# Reading a nanobody interface on a cupin domain, one mutation at a time

## The surface the binder covers

Which part of a protein does a binder hold on to? Here it is a patch made mostly of loops, with a few strand residues and a short stretch of helix beside them. It offers an exposed tryptophan, several prolines, a phenylalanine close to the chain's end, and backbone groups that can form hydrogen bonds.

The patch belongs to the target, an (S)-ureidoglycine aminohydrolase cupin domain-containing protein from Chloroflexota. The binder is a nanobody, a single antibody domain that makes contact largely through three loops, CDR1, CDR2 and CDR3. Every structure and every binding result below is computed; none has been measured.

Target sequence: MNASRQNITSTTVSETNLDPWPIGKENILSGDAEAYGTVLWQSKDKLLCNGVWSCTAGKFNWEYTWNETFYLTQGKMTISVNNAESTEYNAGDLVFIPNGTSTTWTIIEPVRKVFHLESETPLEF

Starting binder sequence: DVQLVESGGGLVQPGGSLRLSCAASESISSIYFMAWYRQGPGEQRELVAVISKQGAPGYADSVKGRFTISRDNAKNMVYLLMSNLRPEDTAVYYCNRRASEPWGQGTQVTVSS

This is the structural model for those sequences.
Amino acid sequence: MNASRQNITSTTVSETNLDPWPIGKENILSGDAEAYGTVLWQSKDKLLCNGVWSCTAGKFNWEYTWNETFYLTQGKMTISVNNAESTEYNAGDLVFIPNGTSTTWTIIEPVRKVFHLESETPLEF
Amino acid sequence: DVQLVESGGGLVQPGGSLRLSCAASESISSIYFMAWYRQGPGEQRELVAVISKQGAPGYADSVKGRFTISRDNAKNMVYLLMSNLRPEDTAVYYCNRRASEPWGQGTQVTVSS
């Protein structure tokens, strides 16, 4: 008899070690925008993942090819859609960005977020 | 199912240089991040450098300015150019997609005066 093992995966978000998660130079608009991240868990089909991400001050574009839910635990930033009016987000904010959204991020104070991604195609991080 | 074979390690004096190579058995063009890790004696494996499929590099603080990661998607190769090597860079170096099982055999780098 072989029982499947189920493992709870967890991390303390404020203390999670993050590895470089470089943003492509073609997307950087100003500042250094040094991003770091880690995947806590990913589904077997790689369509779902979650983890922690951080970024230093800077401005960059991001074209979404997945759905993202994130919770901002630290910092201050803005997001504009299609170069329109920016919306400010602060620690404590829960944000959903749908697949297909063209965004510009401005990191005002270094941020840390918990994220969950949902994709129609495998996420090969 | 991508097999990765590391090579290019060796014995070098402090201040020296080495270029490590990672040959992949199949296309890496769709793999978003390729990375080099290292593991010293009795230590945990640590990320050294990472490169996105578009060529954006990232580095651990301990190697910034000394190491350069690059990737050739057409040849299914990832490289690590190591300069100004120090004794603390002594480790087995591994190529992988971000911390993914399985790991290859790695290539030994020994920096000794």

Numbering simply runs along each chain, so the binder's numbers follow no standard antibody scheme.

What does the starting model show? In CDR1, the binder's F33 lies against the target's W21, P22 and F125, while Y32 packs against F125 and pairs backbone to backbone with E124. In CDR2, V50 rests on P20 and P22, and A56 on P22. The framework residue L47 covers D19 and P20, and K64, also framework, forms a salt bridge with E34. In CDR3, R98 packs on W21 and F125 and hydrogen-bonds to the backbone of P20 and G37. Its neighbor R97 forms a salt bridge with E124 but also sits near K46, which carries the same positive charge.

## CDR1 and CDR3 around W21

Are I31->V and F33->Y in CDR1, together with R98->I in CDR3, something I'd regret ordering, binding-wise? No, the triple mutant is predicted to bind far better, and it becomes the parent sequence. Y33 keeps the packing of F33 on W21, P22 and F125, and its side chain adds hydrogen bonds to the backbone of W21 and P22. I98 gives up the arginine's hydrogen bonds and its contact with F125, but still packs on W21. V31 makes only light contact with E124 and F125. Elsewhere, Q54 now packs on G24, A99 on V39, and S100 hydrogen-bonds to K46. The tyrosine's added polar group probably helps, though the three mutations arrive together and their shares can't be separated.

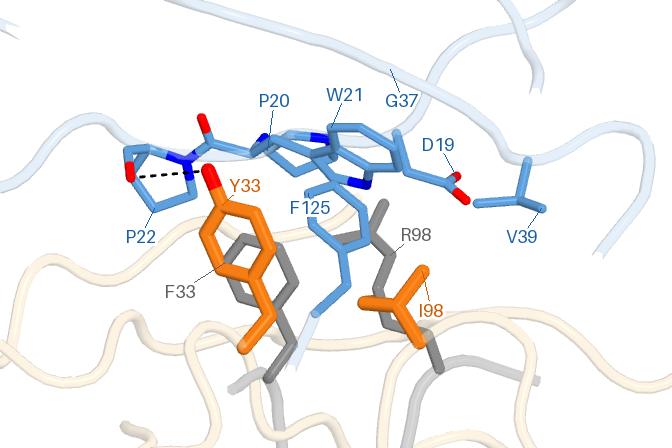
F33->Y and R98->I, with the old side chains in gray, the new ones in orange, and target residues including W21, P22 and F125 in blue. The close-ups each come from a single predicted structure, whose polar contacts are dashed; a bond that most other predictions lack is treated as absent in the text.

## The P20 side of CDR2

When you have a moment, how does the Y59->H mutant, changed at the edge of CDR2, compare with the parent sequence in its affinity for the target? It is predicted to fall short. Y59 grazes the target's P20, and H59 does no more than that. The visible loss is at another binder residue, Q54, which no longer packs on G24. Histidine is smaller and more polar than tyrosine, which may suit the spot beside a proline less well, but the contacts at 59 hardly change and don't settle the matter. The parent sequence stays in place.

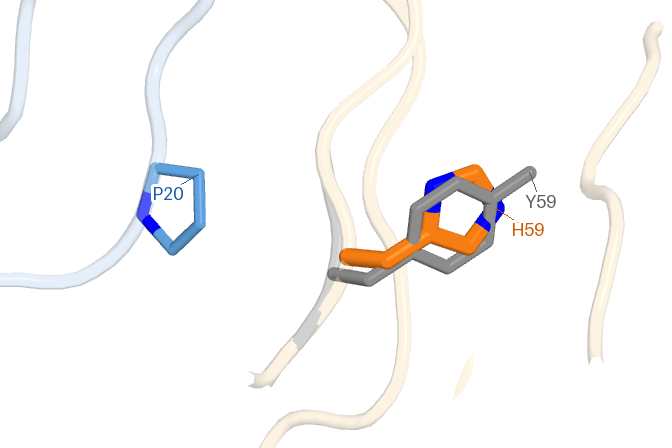
Y59->H beside the target's P20.

## Positions 33 and 98, facing W21

Might the Y33->K mutant, altered in CDR1, be expected to bind the target more poorly? Yes, much poorer binding is expected. In the parent sequence, Y33 packs on W21, P22 and F125 and bonds to the backbone of W21 and P22. With lysine there, the model no longer settles on a trustworthy arrangement, so there are no new contacts to read. A likely reason is that lysine has no aromatic ring to lay against this greasy, ring-rich surface. The mutation is dropped.

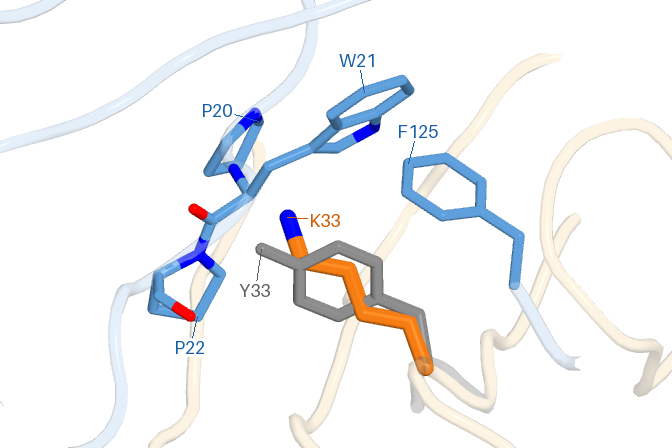
Y33->K laid onto the parent's pose, near the target's W21, P22 and F125.

Now Y33->N in CDR1 with I98->L and S100->D in CDR3: is that combination one I'd regret ordering, binding-wise? Probably; predicted binding gets far worse. The parent's Y33 contacts, the packing of I98 on W21 and the hydrogen bond from S100 to K46 are all in play at once, and the model gives no dependable placement for any of the replacements. Asparagine is small and lacks a ring, so it probably can't replace tyrosine's packing. Still, the result belongs to all three mutations, and the parent sequence carries on unchanged.

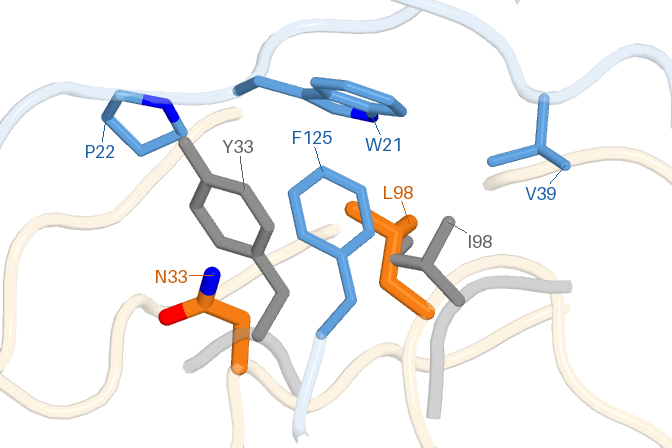
Y33->N and I98->L laid onto the parent's pose, near the target's W21, P22, V39 and F125.

A gentler mutation comes next. How does the I98->V mutant, with a slightly smaller greasy side chain in CDR3, compare with the parent sequence in affinity? It is predicted to fall far short. I98 packs on W21, and for V98 the model offers no pose worth interpreting. Valine is one carbon shorter, so it may fill the space by W21 less fully. That is a modest chemical change for so large a predicted drop, and the contacts don't explain its size. I98 is kept.

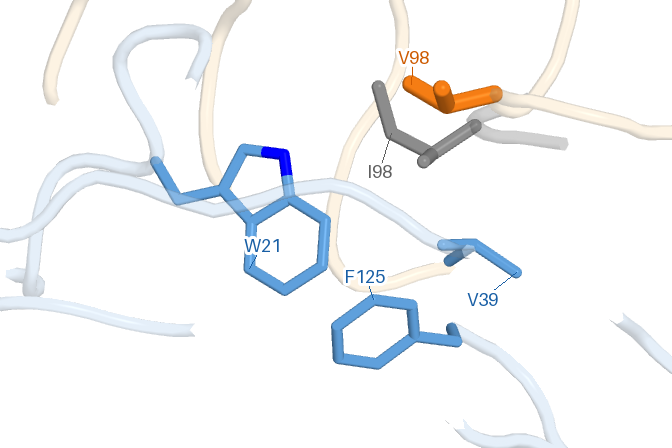
I98->V laid onto the parent's pose, near the target's W21, V39 and F125.

## CDR2 beside P22, G24 and E26

Might a mutant with Q54->M, A56->F and Y59->I, all in CDR2, be expected to bind the target more poorly? Yes, and by a wide margin in the prediction. In the parent sequence Q54 packs on G24 and E26, A56 sits on P22, and Y59 just reaches P20. None of the three new side chains can be placed reliably. Phenylalanine is far bulkier than alanine, so crowding at 56 is a reasonable suspicion, but no single mutation here can be blamed. The parent sequence remains.

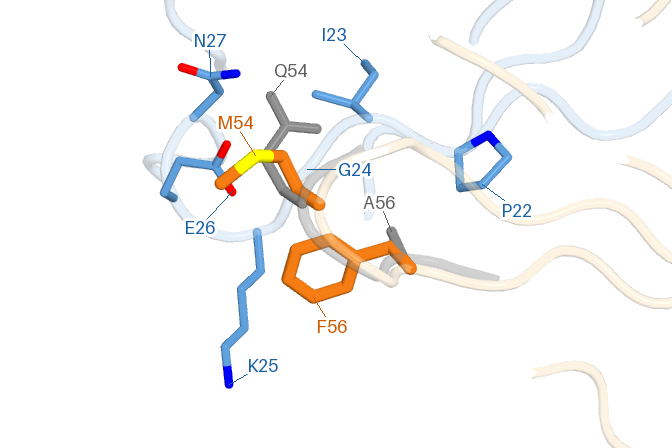
A56->F and Q54->M near the target's P22, G24, K25 and E26.

## CDR1 toward W62, E124 and F125

Is Y32->K, in CDR1, something I'd regret ordering, binding-wise? Probably; binding is predicted to become much worse. Y32 packs on W62 and F125, and its backbone pairs with that of E124. The lysine mutant has no well-defined predicted interface to compare. As at position 33, swapping an aromatic ring for a flexible charged chain probably costs the packing against the target's own rings. The mutation isn't carried forward.

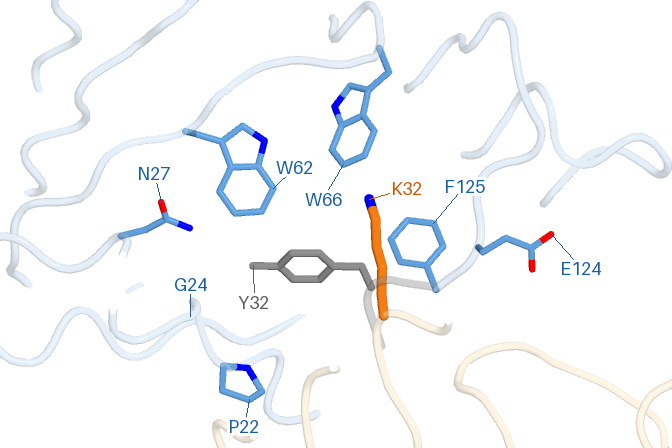
Y32->K near the target's W62, E124 and F125.

If losing the ring is the trouble, would a different ring do? Consider Y32->W in CDR1, joined by V50->D and S52->N in CDR2: how does this mutant compare with the parent sequence in affinity? It is predicted to fall far short. Y32 has the contacts just described, V50 packs on P20 and P22, and S52 lightly meets P22 and G24. The model can't place the replacements with confidence. Aspartate brings a charge to a spot where valine meets two prolines, which is a plausible source of harm. Tryptophan at 32 isn't tested alone, so the question about rings stays open, and the parent sequence stands.

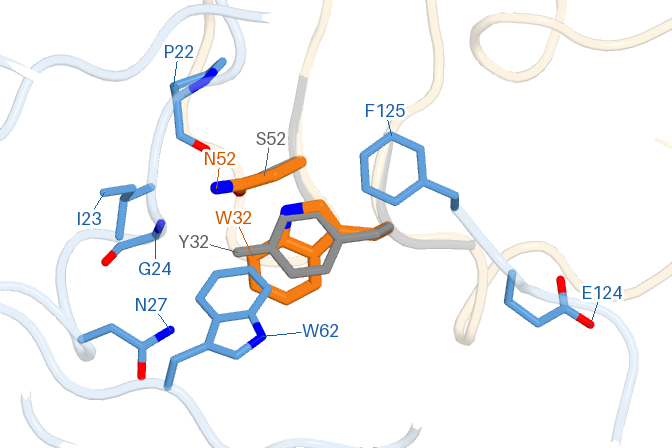
Y32->W and S52->N laid onto the parent's pose, near the target's P22, G24, W62, E124 and F125.

Might V31->P in CDR1, Q54->K in CDR2 and I98->T in CDR3, made together, be expected to weaken binding? Yes, much poorer binding is expected. V31 only skims E124 and F125, Q54 packs on G24 and E26, and I98 covers W21. No replacement has a pose that can be relied on. Threonine is more polar than isoleucine, which probably suits the tryptophan less, but any of the three could be responsible. Nothing is carried forward.

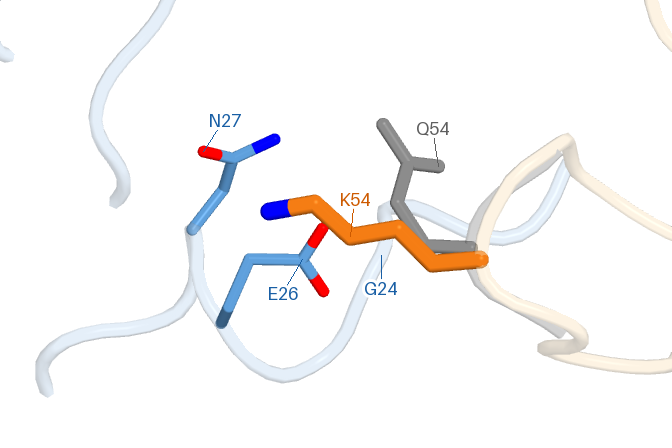
Q54->K laid onto the parent's pose, near the target's G24, E26 and N27.

Position 31 can also be tried alone. Is V31->H something I'd regret ordering, binding-wise? Probably; binding is predicted to get worse, though not as drastically as in the triple mutant. H31 touches E124 and F125 as lightly as V31 does. What disappears is the hydrogen bond between the binder's S100 and the target's K46. That loss may contribute, but the contacts at 31 itself don't explain the result. V31 stays.

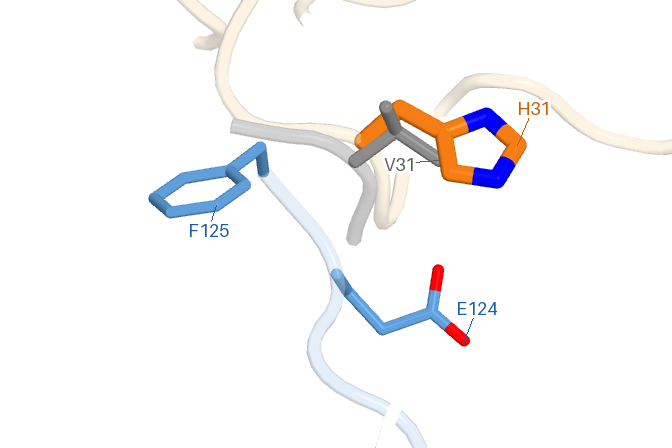
V31->H near the target's E124 and F125.

## Positions 98 and 50, over W21 and the prolines

Leucine at 98 has appeared only in company so far. How does the single I98->L mutant compare with the parent sequence in its affinity for the target? It is predicted to fall short, by a clear but not extreme amount. L98 still packs on W21, yet the binder's Y32 loses its packing on F125. Leucine has the same number of carbons as isoleucine but branches at a different point, so shape may matter here as well as greasiness. I98 remains in the parent sequence.

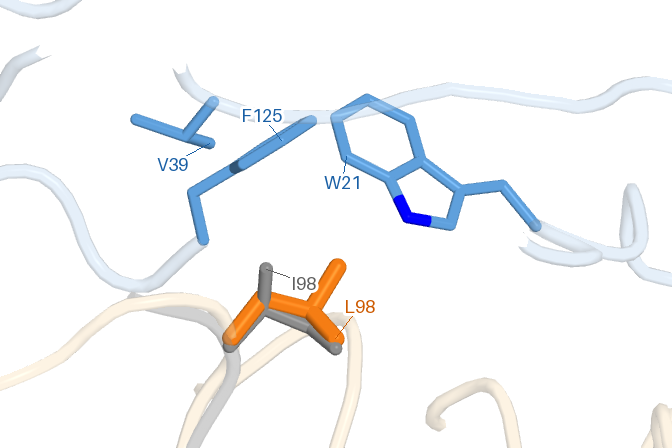
I98->L near the target's W21, V39 and F125.

Might the V50->Y mutant, with a large ring placed in CDR2, be expected to bind the target more poorly? Yes, far poorer binding is expected. V50 packs on P20 and P22, and the model finds no convincing position for Y50. Tyrosine is much larger than valine, so there may simply not be room for it. The parent sequence keeps its valine.

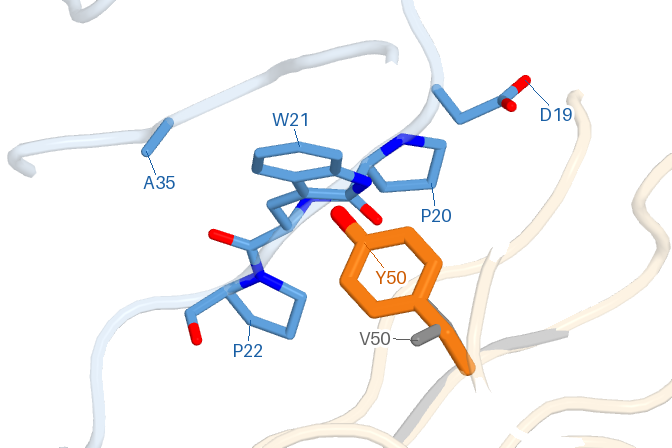
V50->Y laid onto the parent's pose, near the target's P20, W21 and P22.

Back in CDR3, is I98->P something I'd regret ordering, binding-wise? Probably; predicted binding is far worse. This time there are contacts to read. P98 leaves W21 and only brushes D19. Y32 gains packing on L123 and E124 but loses W62, and Y33 loses its hydrogen bonds to the backbone of W21 and P22. Proline stiffens a backbone, which may be why the disturbance reaches CDR1. The mutation is set aside.

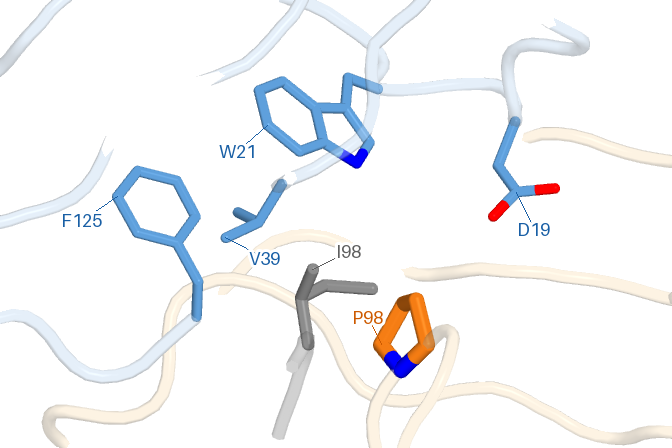
I98->P near the target's D19, W21, V39 and F125.

## CDR2 and CDR1 around P22, G24 and K25

How does the A56->S mutant, one small CDR2 side chain exchanged for another, compare with the parent sequence in affinity? It is predicted to outperform it, and it becomes the new parent sequence. S56 still packs on P22, as A56 did, and its side chain adds a hydrogen bond to the backbone of K25. In CDR1, the side chain of Y32 also gains a hydrogen bond to the backbone of G24. Serine is barely larger than alanine but polar, so it probably adds a bond without crowding the proline.

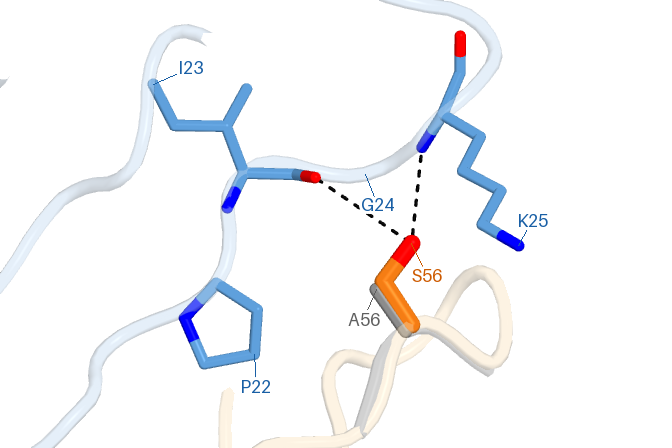
A56->S near the target's P22, G24 and K25.

With S56 in place, might Y32->K and Y33->F in CDR1, plus Q54->G in CDR2, be expected to weaken binding? Yes, much poorer binding is expected. At stake are Y32's contacts with G24, W62, F125 and E124, Y33's packing and backbone bonds at W21 and P22, and Q54's packing on G24. The model has no firm pose for the mutant. Lysine at 32 again removes a ring, a likely part of the problem, while the shares of Y33->F and Q54->G can't be told apart. The parent sequence is kept.

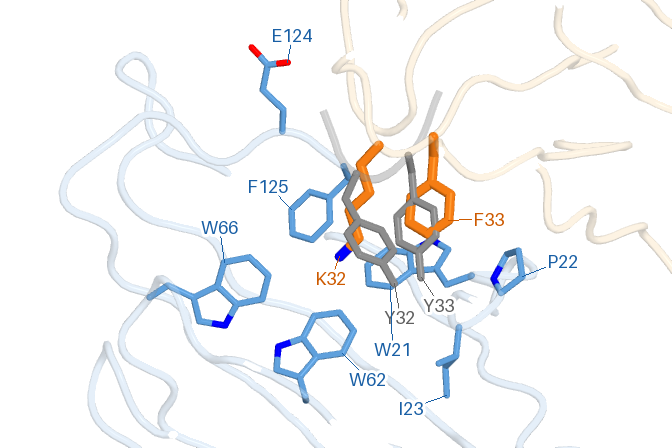
Y32->K and Y33->F near the target's W21, P22, W62, E124 and F125.

Is S52->T, in the middle of CDR2, something I'd regret ordering, binding-wise? No, it is predicted to improve binding, and the parent sequence takes it up. S52 only grazes P22 and G24, whereas T52 packs properly on P22. Nearby, S56 now packs on G24 too. Threonine is serine with an extra methyl group, and that small greasy addition probably suits the proline.

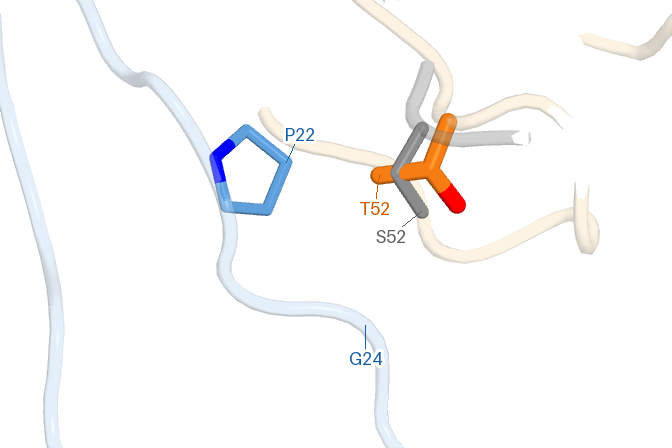
S52->T near the target's P22 and G24.

This last parent sequence is the overall best, predicted to bind far better than the starting binder. It carries V31, Y33, T52, S56 and I98.

Final binder sequence: DVQLVESGGGLVQPGGSLRLSCAASESISSVYYMAWYRQGPGEQRELVAVITKQGSPGYADSVKGRFTISRDNAKNMVYLLMSNLRPEDTAVYYCNRIASEPWGQGTQVTVSS

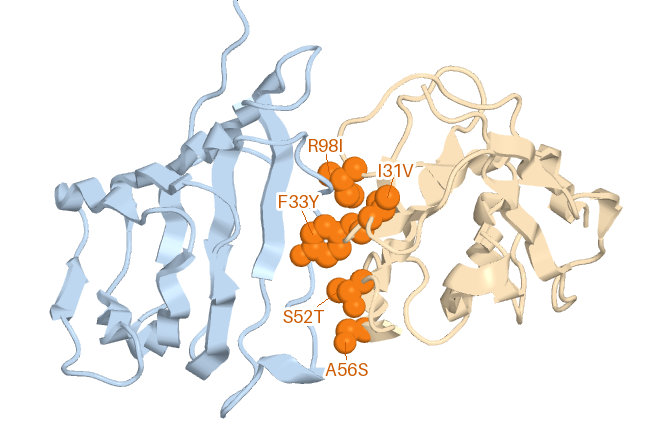
The whole final complex, with the target in pale blue, the binder in pale orange, and the side chains that differ from the start as orange spheres.

## What this target wants from a binder

What should a designer take from this? The predictions favor an aromatic CDR1 over W21, P22, W62 and F125. At 33, tyrosine both packs and bonds to the target's backbone; lysine alone is predicted to do great harm, while asparagine and a return to phenylalanine fail only in company. At 32, tyrosine is favored and lysine disfavored, with tryptophan unresolved. Position 31 touches little, yet histidine there is still predicted to cost something.

Position 98 calls for a greasy side chain against W21, and isoleucine in particular. Valine, leucine and proline each do worse alone, so greasiness isn't enough, and the contacts don't fully say why.

In CDR2, the predictions favor modest side chains near the prolines: valine at 50, threonine at 52 and serine at 56, the last also reaching the backbone of K25. A large ring at 50 is best avoided; a charge at 50 and a large ring at 56 are suspect, though each was tried only alongside other mutations. Tyrosine at 59 is favored over histidine, and glutamine at 54 has no tested replacement that helps, though none was tried alone.

One loose end remains in CDR3. S100 hydrogen-bonds to K46, but R97 still places a like charge near that lysine while bonding to the backbone of L123. No mutation here tests R97, so whether changing it would help is an open question.